The starting design is a 119-residue nanobody that sits against a loop-rich face of thioredoxin, with CDR3 at the centre of the interface and the framework alongside.

Target sequence: MSDKIIHLTDDSFDTDVLKADGAILVDFWAEWCGPCKMIAPILDEIADEYQGKLTVAKLNIDQNPGTAPKYGIRGIPTLLLFKTVKWRQPKWVHCLKVS

Starting sequence: EVQLVESGGGLVQPGGSLTLSCAASGFTVSNQYHAWYRQAPGKKRELVAGIDLGGSITYMDSVKGRFTISRDNAKNSVYLQMNSLRAEDTAVYYCATAIRRGGYYEFVWGQGTLVTVSS

Computed backbone of the complex, before any changes:
């Protein structure tokens, strides 16, 4: 259990989030975003505590700028919860903004 | 009101040059994250060039040596100088910044300016 966080790309998002089974919490972040880095330890704790129940993933929006616009993300950090089966996709986002 | 307005796009032949401008209003461009993104039809948006909060500049690999991002605080503007343009540079170009609001950065995007590189 050396790495519990999935590091997403624009190319892997479909496979790792949309087509994966279960609940996926996705953190949209950037290196220049101080608040994003402040929540990283909390996300590590969540990934450990909820192993087998919730997957925690991260998408760097500078390296992977193609996904955030699709989900109407207006800023960072943004956490989106995905429940990934085909019939749930039309309303598949429960947004929690970290202030 | 915070706004970004891009200009300078157009039709240009391969090997040509364009300068894109991003005029800011409602805030000052100094000490802010600024970036140029582009999106070609049917493709994902990609980061072209950026100036981070520390002033460090990053370019995507395919534009290094051809494109230059710059900031002019007196004109409250950010620029992208594009030289040696290629057909694959054809896209809508967007200027973006991020405004700090408490524990959150809000993105501000321009409406985009179309660059077409064609013979």

All structures and binding effects described here are computed, and none is measured. Numbering is sequential along each chain and follows no antibody scheme.

In CDR3, binder Y105 lies against target W32, C33 and P35, while binder F107 meets target W32, I61 and R74 to I76. Their backbones hydrogen-bond to those of target I76 and R74, respectively. Binder Y104 rests on target G75 and I76, and binder R100 on target P35. Binder Y33, L53 and A98 also gather around target W32, and framework residues Y37 and L47 lean on target P65. Each step makes substitutions in the running best, initially this design.

If Y105V/E106W is made, the binder is predicted to bind far worse. Binder E106 only grazes target R74 and G75 beforehand, whereas Y105 spreads across W32, C33 and P35; afterwards, the binder cannot be placed with confidence. Valine may be too short to cover that patch, although the bulky new tryptophan could also contribute.

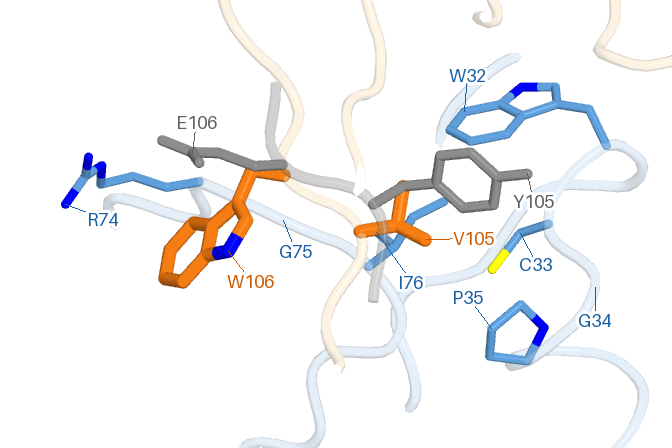
Y105V/E106W near target W32 to P35 and R74 to I76, with old side chains in gray, new ones in orange and target residues in blue. Throughout, dashed lines are the polar contacts of just the one model drawn; the description keeps to bonds found in a majority of the models.

Under L53I/Y104L, the predicted affinity drops sharply, and no dependable pose remains. Binder L53 had rested on target W32, and binder Y104 had hydrogen-bonded to the backbone of target G75. Leucine lacks the ring and hydroxyl of tyrosine, while isoleucine moves a branch closer to the backbone, so either substitution might disturb the fit.

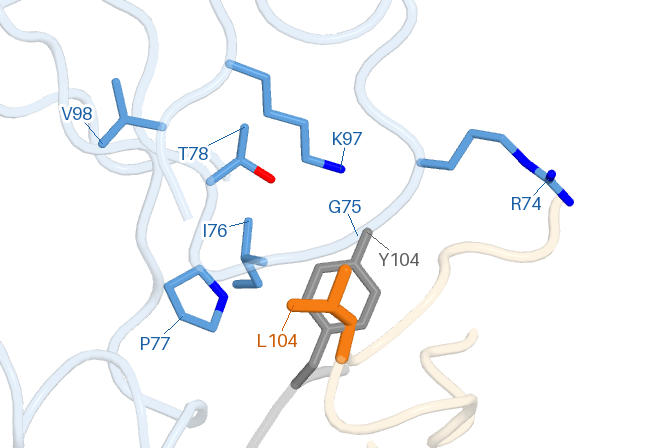
Y104L beside target R74 to T78, K97 and V98.

What Y105N/F107Y does to modelled binding is weaken it greatly. Both original rings contact target W32, and the variant has no reliable placement. Asparagine offers a small polar group in place of a broad ring, and tyrosine at 107 brings a hydroxyl toward the nonpolar target I61 and I76, where it may lack a partner.

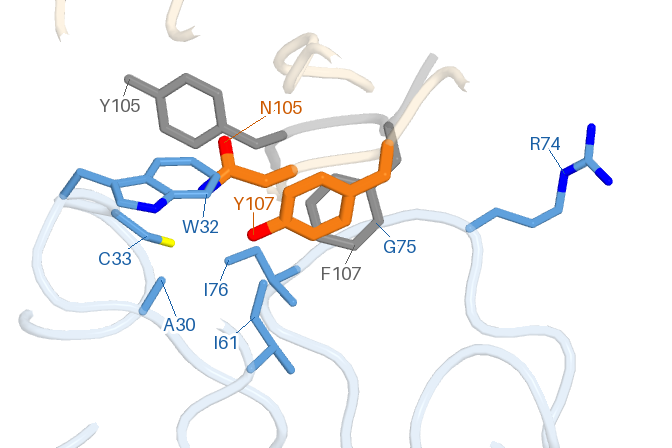
Y105N/F107Y laid onto the earlier design's pose, near target W32, C33, I61 and R74 to I76.

The modelled complex suggests that Y33R/G54D tightens binding greatly relative to the running best. Binder Y33 lay against target W32 and hydrogen-bonded to target D62. Arginine keeps the W32 contact and forms a salt bridge with D62, as suits a long side chain ending in a flat, positive group. Framework R45 also gains a contact with target P65. Binder position 54 has no persistent contact before or after, so arginine is the likelier cause, though it is not tested alone. Both substitutions are carried forward.

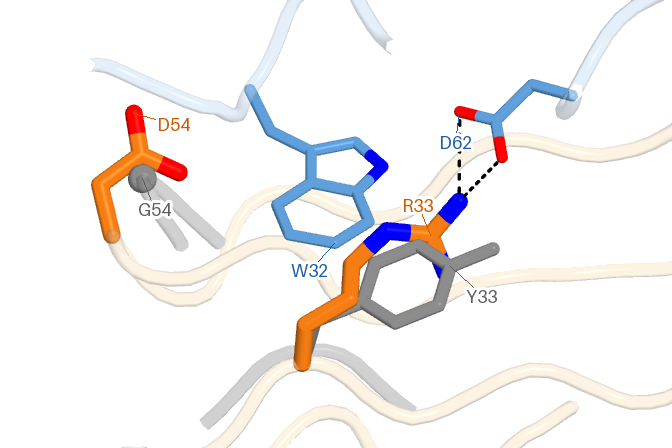
Y33R/G54D with target W32 and D62.

L53H/R101E enters as a predicted improvement on the running best. Binder L53 by now only brushes target W32, whereas histidine settles against it, plausibly because a flat ring complements the indole. Binder position 101 stays out of steady contact with either charge, so the contacts cannot explain any effect of that reversal. Both substitutions join the running best.

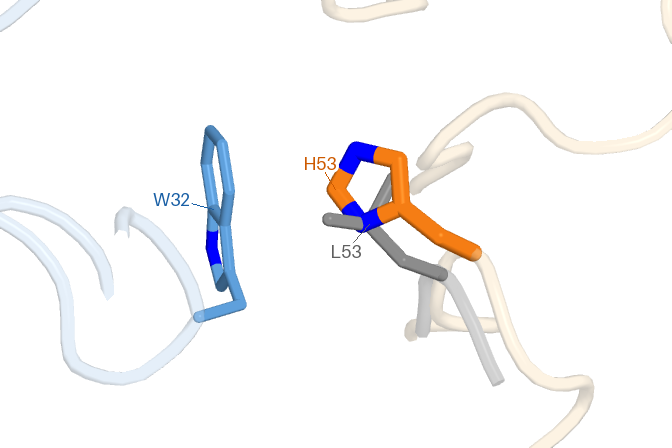
L53H beside target W32.

With R33I/F107L, the modelled association seems to deteriorate severely, leaving no trustworthy pose. Isoleucine cannot reproduce the salt bridge from binder R33 to target D62. Leucine remains hydrophobic but may not fill the space that binder F107 occupies among target W32, I61, G75 and I76.

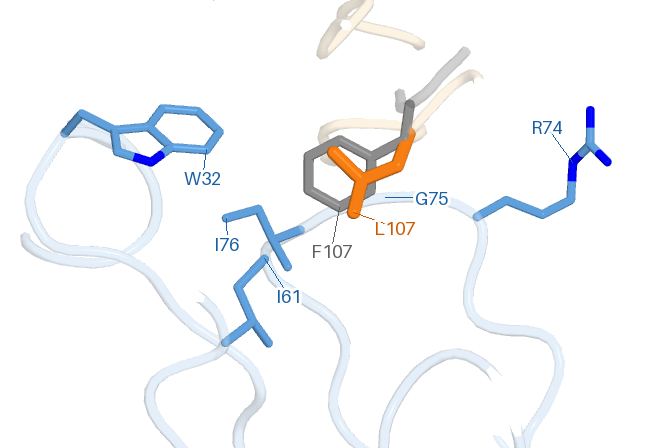
F107L laid onto the earlier design's pose, among target W32, I61 and R74 to I76.

If D52V/G103F is made, the binder is expected to bind about equally well. Binder D52 only skims target W32, and binder G103 skims target P35 and P77. Valine now sits against W32 and phenylalanine against P35, but these closer contacts bring no evident benefit, for reasons they do not reveal. Neither substitution is kept.

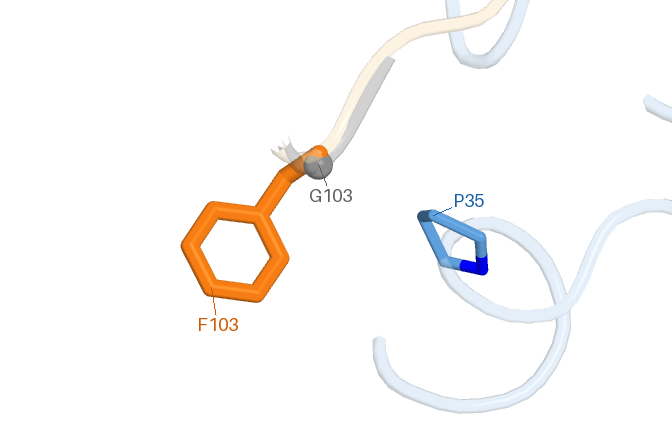
G103F beside target P35.

Under E106Y/F107W, the computed affinity moves steeply downward. In the running best, binder E106 forms a salt bridge with target R74, which neutral tyrosine cannot retain. Tryptophan may also be too large for the site of binder F107 beside target I61 and I76, although the variant's placement is too uncertain to confirm a clash.

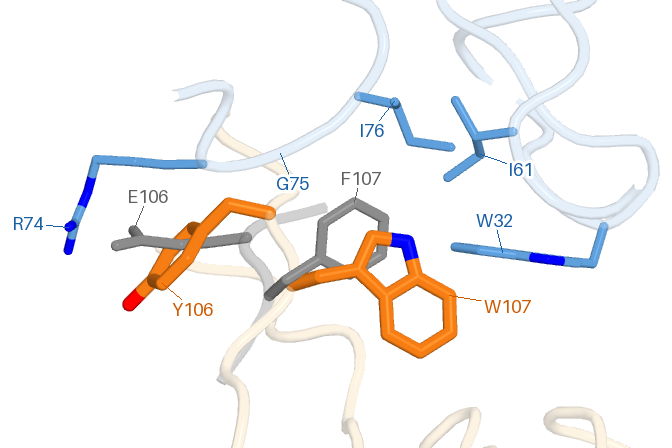
E106Y/F107W laid onto the earlier design's pose, near target W32, I61 and R74 to I76.

The predicted effect of Y105V/F107W is to weaken binding greatly. The two binder rings that meet target W32 give way to one smaller and one larger side chain, and no convincing complex emerges. Extra bulk at 107 apparently does not make up for its loss at 105, which suggests that the shape at each position matters.

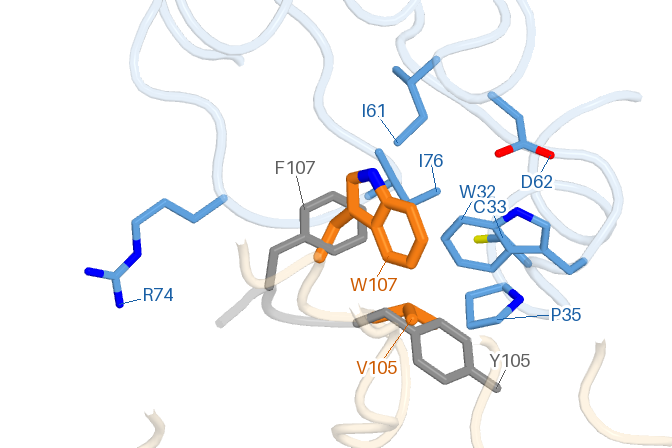
Y105V/F107W with target W32, C33, P35, I61, D62, R74 and I76.

Modelling suggests that R100K/Y105G loosens binding drastically compared with the running best. Binder R100 and Y105 both contact target P35 beforehand, and the new contacts cannot be resolved. Lysine preserves the charge, but glycine removes the side chain and frees a backbone that had bonded to target I76, making it the more likely source of the loss.

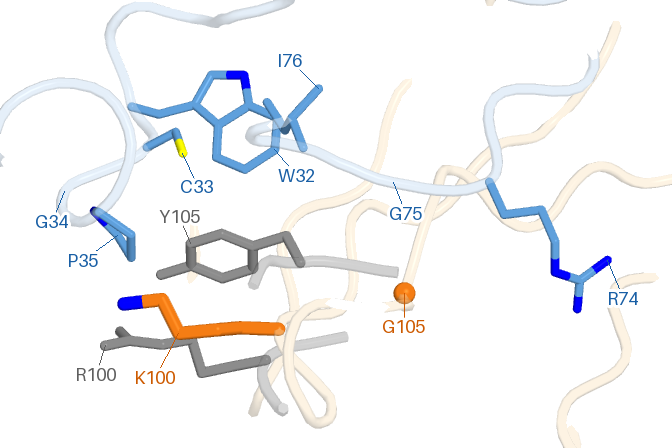
R100K/Y105G laid onto the earlier design's pose, near target W32 to P35 and R74 to I76.

R33Y/R100T registers as a large predicted regression, with no settled pose. Restoring tyrosine gives up the salt bridge to target D62, and threonine has much less reach toward target P35 than arginine. Because the starting design is placed on the target with Y33, the reversion alone may not account for the lost pose.

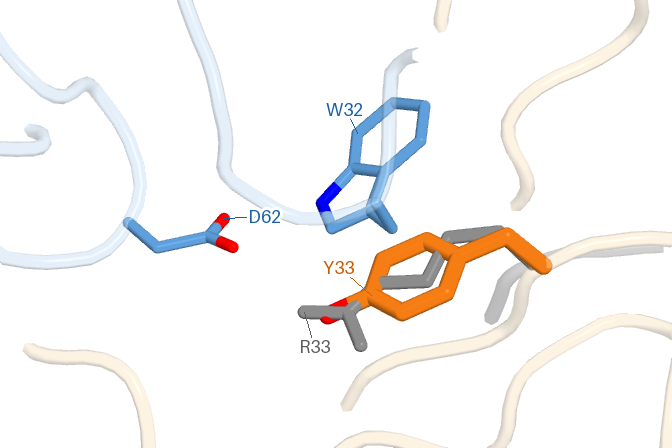
R33Y with target W32 and D62.

With Y105I/E106M, the computed association seems to deteriorate greatly, and the binder's position becomes uncertain. Methionine cannot pair with the charge of target R74 as glutamate did. Isoleucine, like valine earlier, replaces the ring on target W32, C33 and P35 with a branched aliphatic group, hinting that hydrophobicity alone is insufficient there.

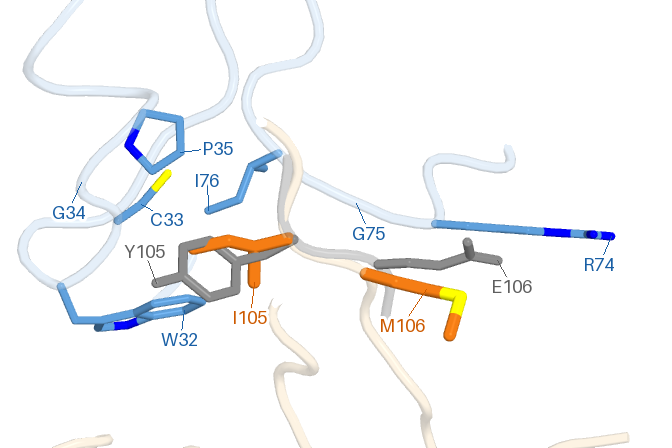
Y105I/E106M near target W32 to P35 and R74 to I76.

If Y104A/E106T is made, the binder is predicted to bind worse, though it keeps a defined pose. Binder Y104 had hydrogen-bonded to the target G75 backbone and covered G75 to P77; alanine merely grazes P35, I76 and P77. Threonine at binder 106 exchanges the salt bridge for glancing contact with target R74 and G75. These two positions therefore appear to support the interface without being indispensable, so the loss of Y104 or E106 alone probably does not explain the earlier collapses.

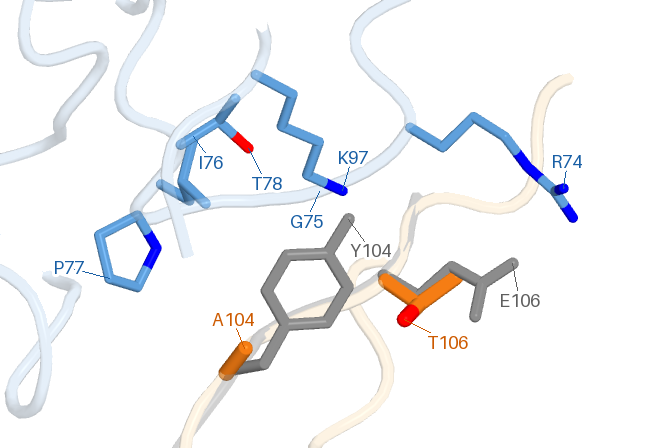
Y104A/E106T beside target R74 to T78 and K97.

The model suggests that R33F/Y105W greatly loosens binding relative to the running best, and it yields no secure placement. Phenylalanine could in principle lie against target W32 but offers no charge to D62. Tryptophan keeps binder position 105 aromatic, yet may fit the surface around target C33 and P35 less well than tyrosine.

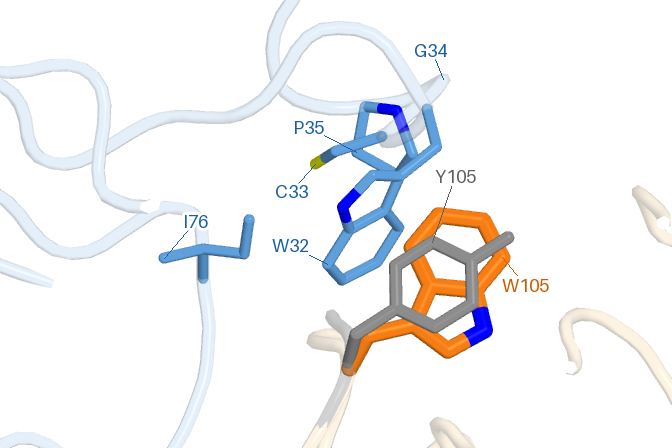
Y105W near target W32 to P35 and I76.

R33W/E106A marks a steep predicted decline from the running best. It removes the binder charges that pair with target D62 and R74, and the variant cannot be reliably positioned. A larger ring offered to target W32 seemingly does not compensate.

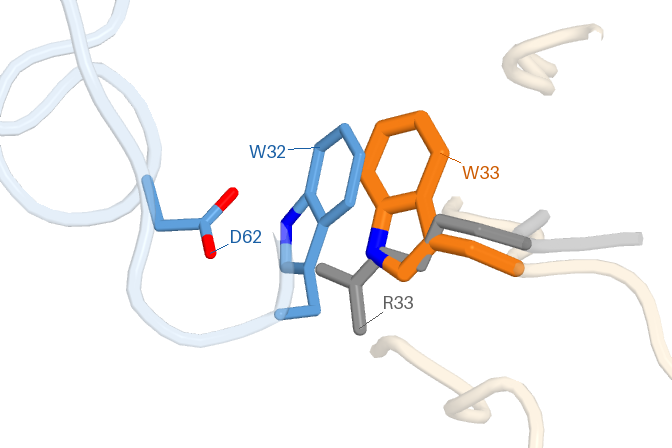
R33W with target W32 and D62.

With R33D/F107S, the predicted association seems to worsen severely, again without a credible pose. Aspartate would confront target D62 with a like charge where arginine made a salt bridge. Small, polar serine would leave target W32, I61 and I76 without the ring that covered them. Either could explain the loss.

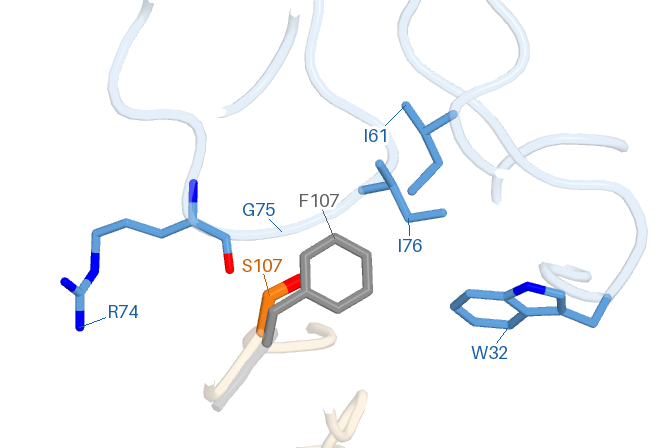
F107S laid onto the earlier design's pose, among target W32, I61 and R74 to I76.

The best design overall carries Y33R/L53H/G54D/R101E. It is predicted to bind far better than the starting design, and its interface is modelled with confidence.

Final sequence: EVQLVESGGGLVQPGGSLTLSCAASGFTVSNQRHAWYRQAPGKKRELVAGIDHDGSITYMDSVKGRFTISRDNAKNSVYLQMNSLRAEDTAVYYCATAIREGGYYEFVWGQGTLVTVSS

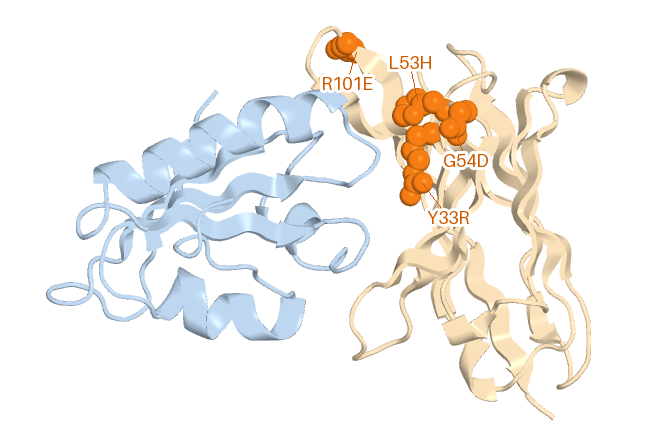
The whole final complex, with the target in pale blue, the binder in pale orange and the side chains that differ from the start as orange spheres.

The predictions favor a binder that surrounds target W32, pairs its CDR3 backbone with target R74 and I76, and complements the nearby charges. On the binder, this means arginine at 33 to reach both W32 and D62, tyrosine at 105 over W32, C33 and P35, and phenylalanine at 107 against W32, I61 and I76. Support comes from binder H53 on target W32, binder R100 on target P35, binder Y104 along target G75 to P77, and binder E106 opposite target R74.

Because the substitutions come in pairs, each individual preference remains an inference. Even so, every variant that replaces R33, Y105 or F107 is predicted to bind far worse, including those that exchange one aromatic ring for another. The predictions therefore favor keeping the positive charge at 33 and avoiding changes of size or polarity at 105 and 107, and they show no clear reward for added hydrophobic bulk at 52 and 103.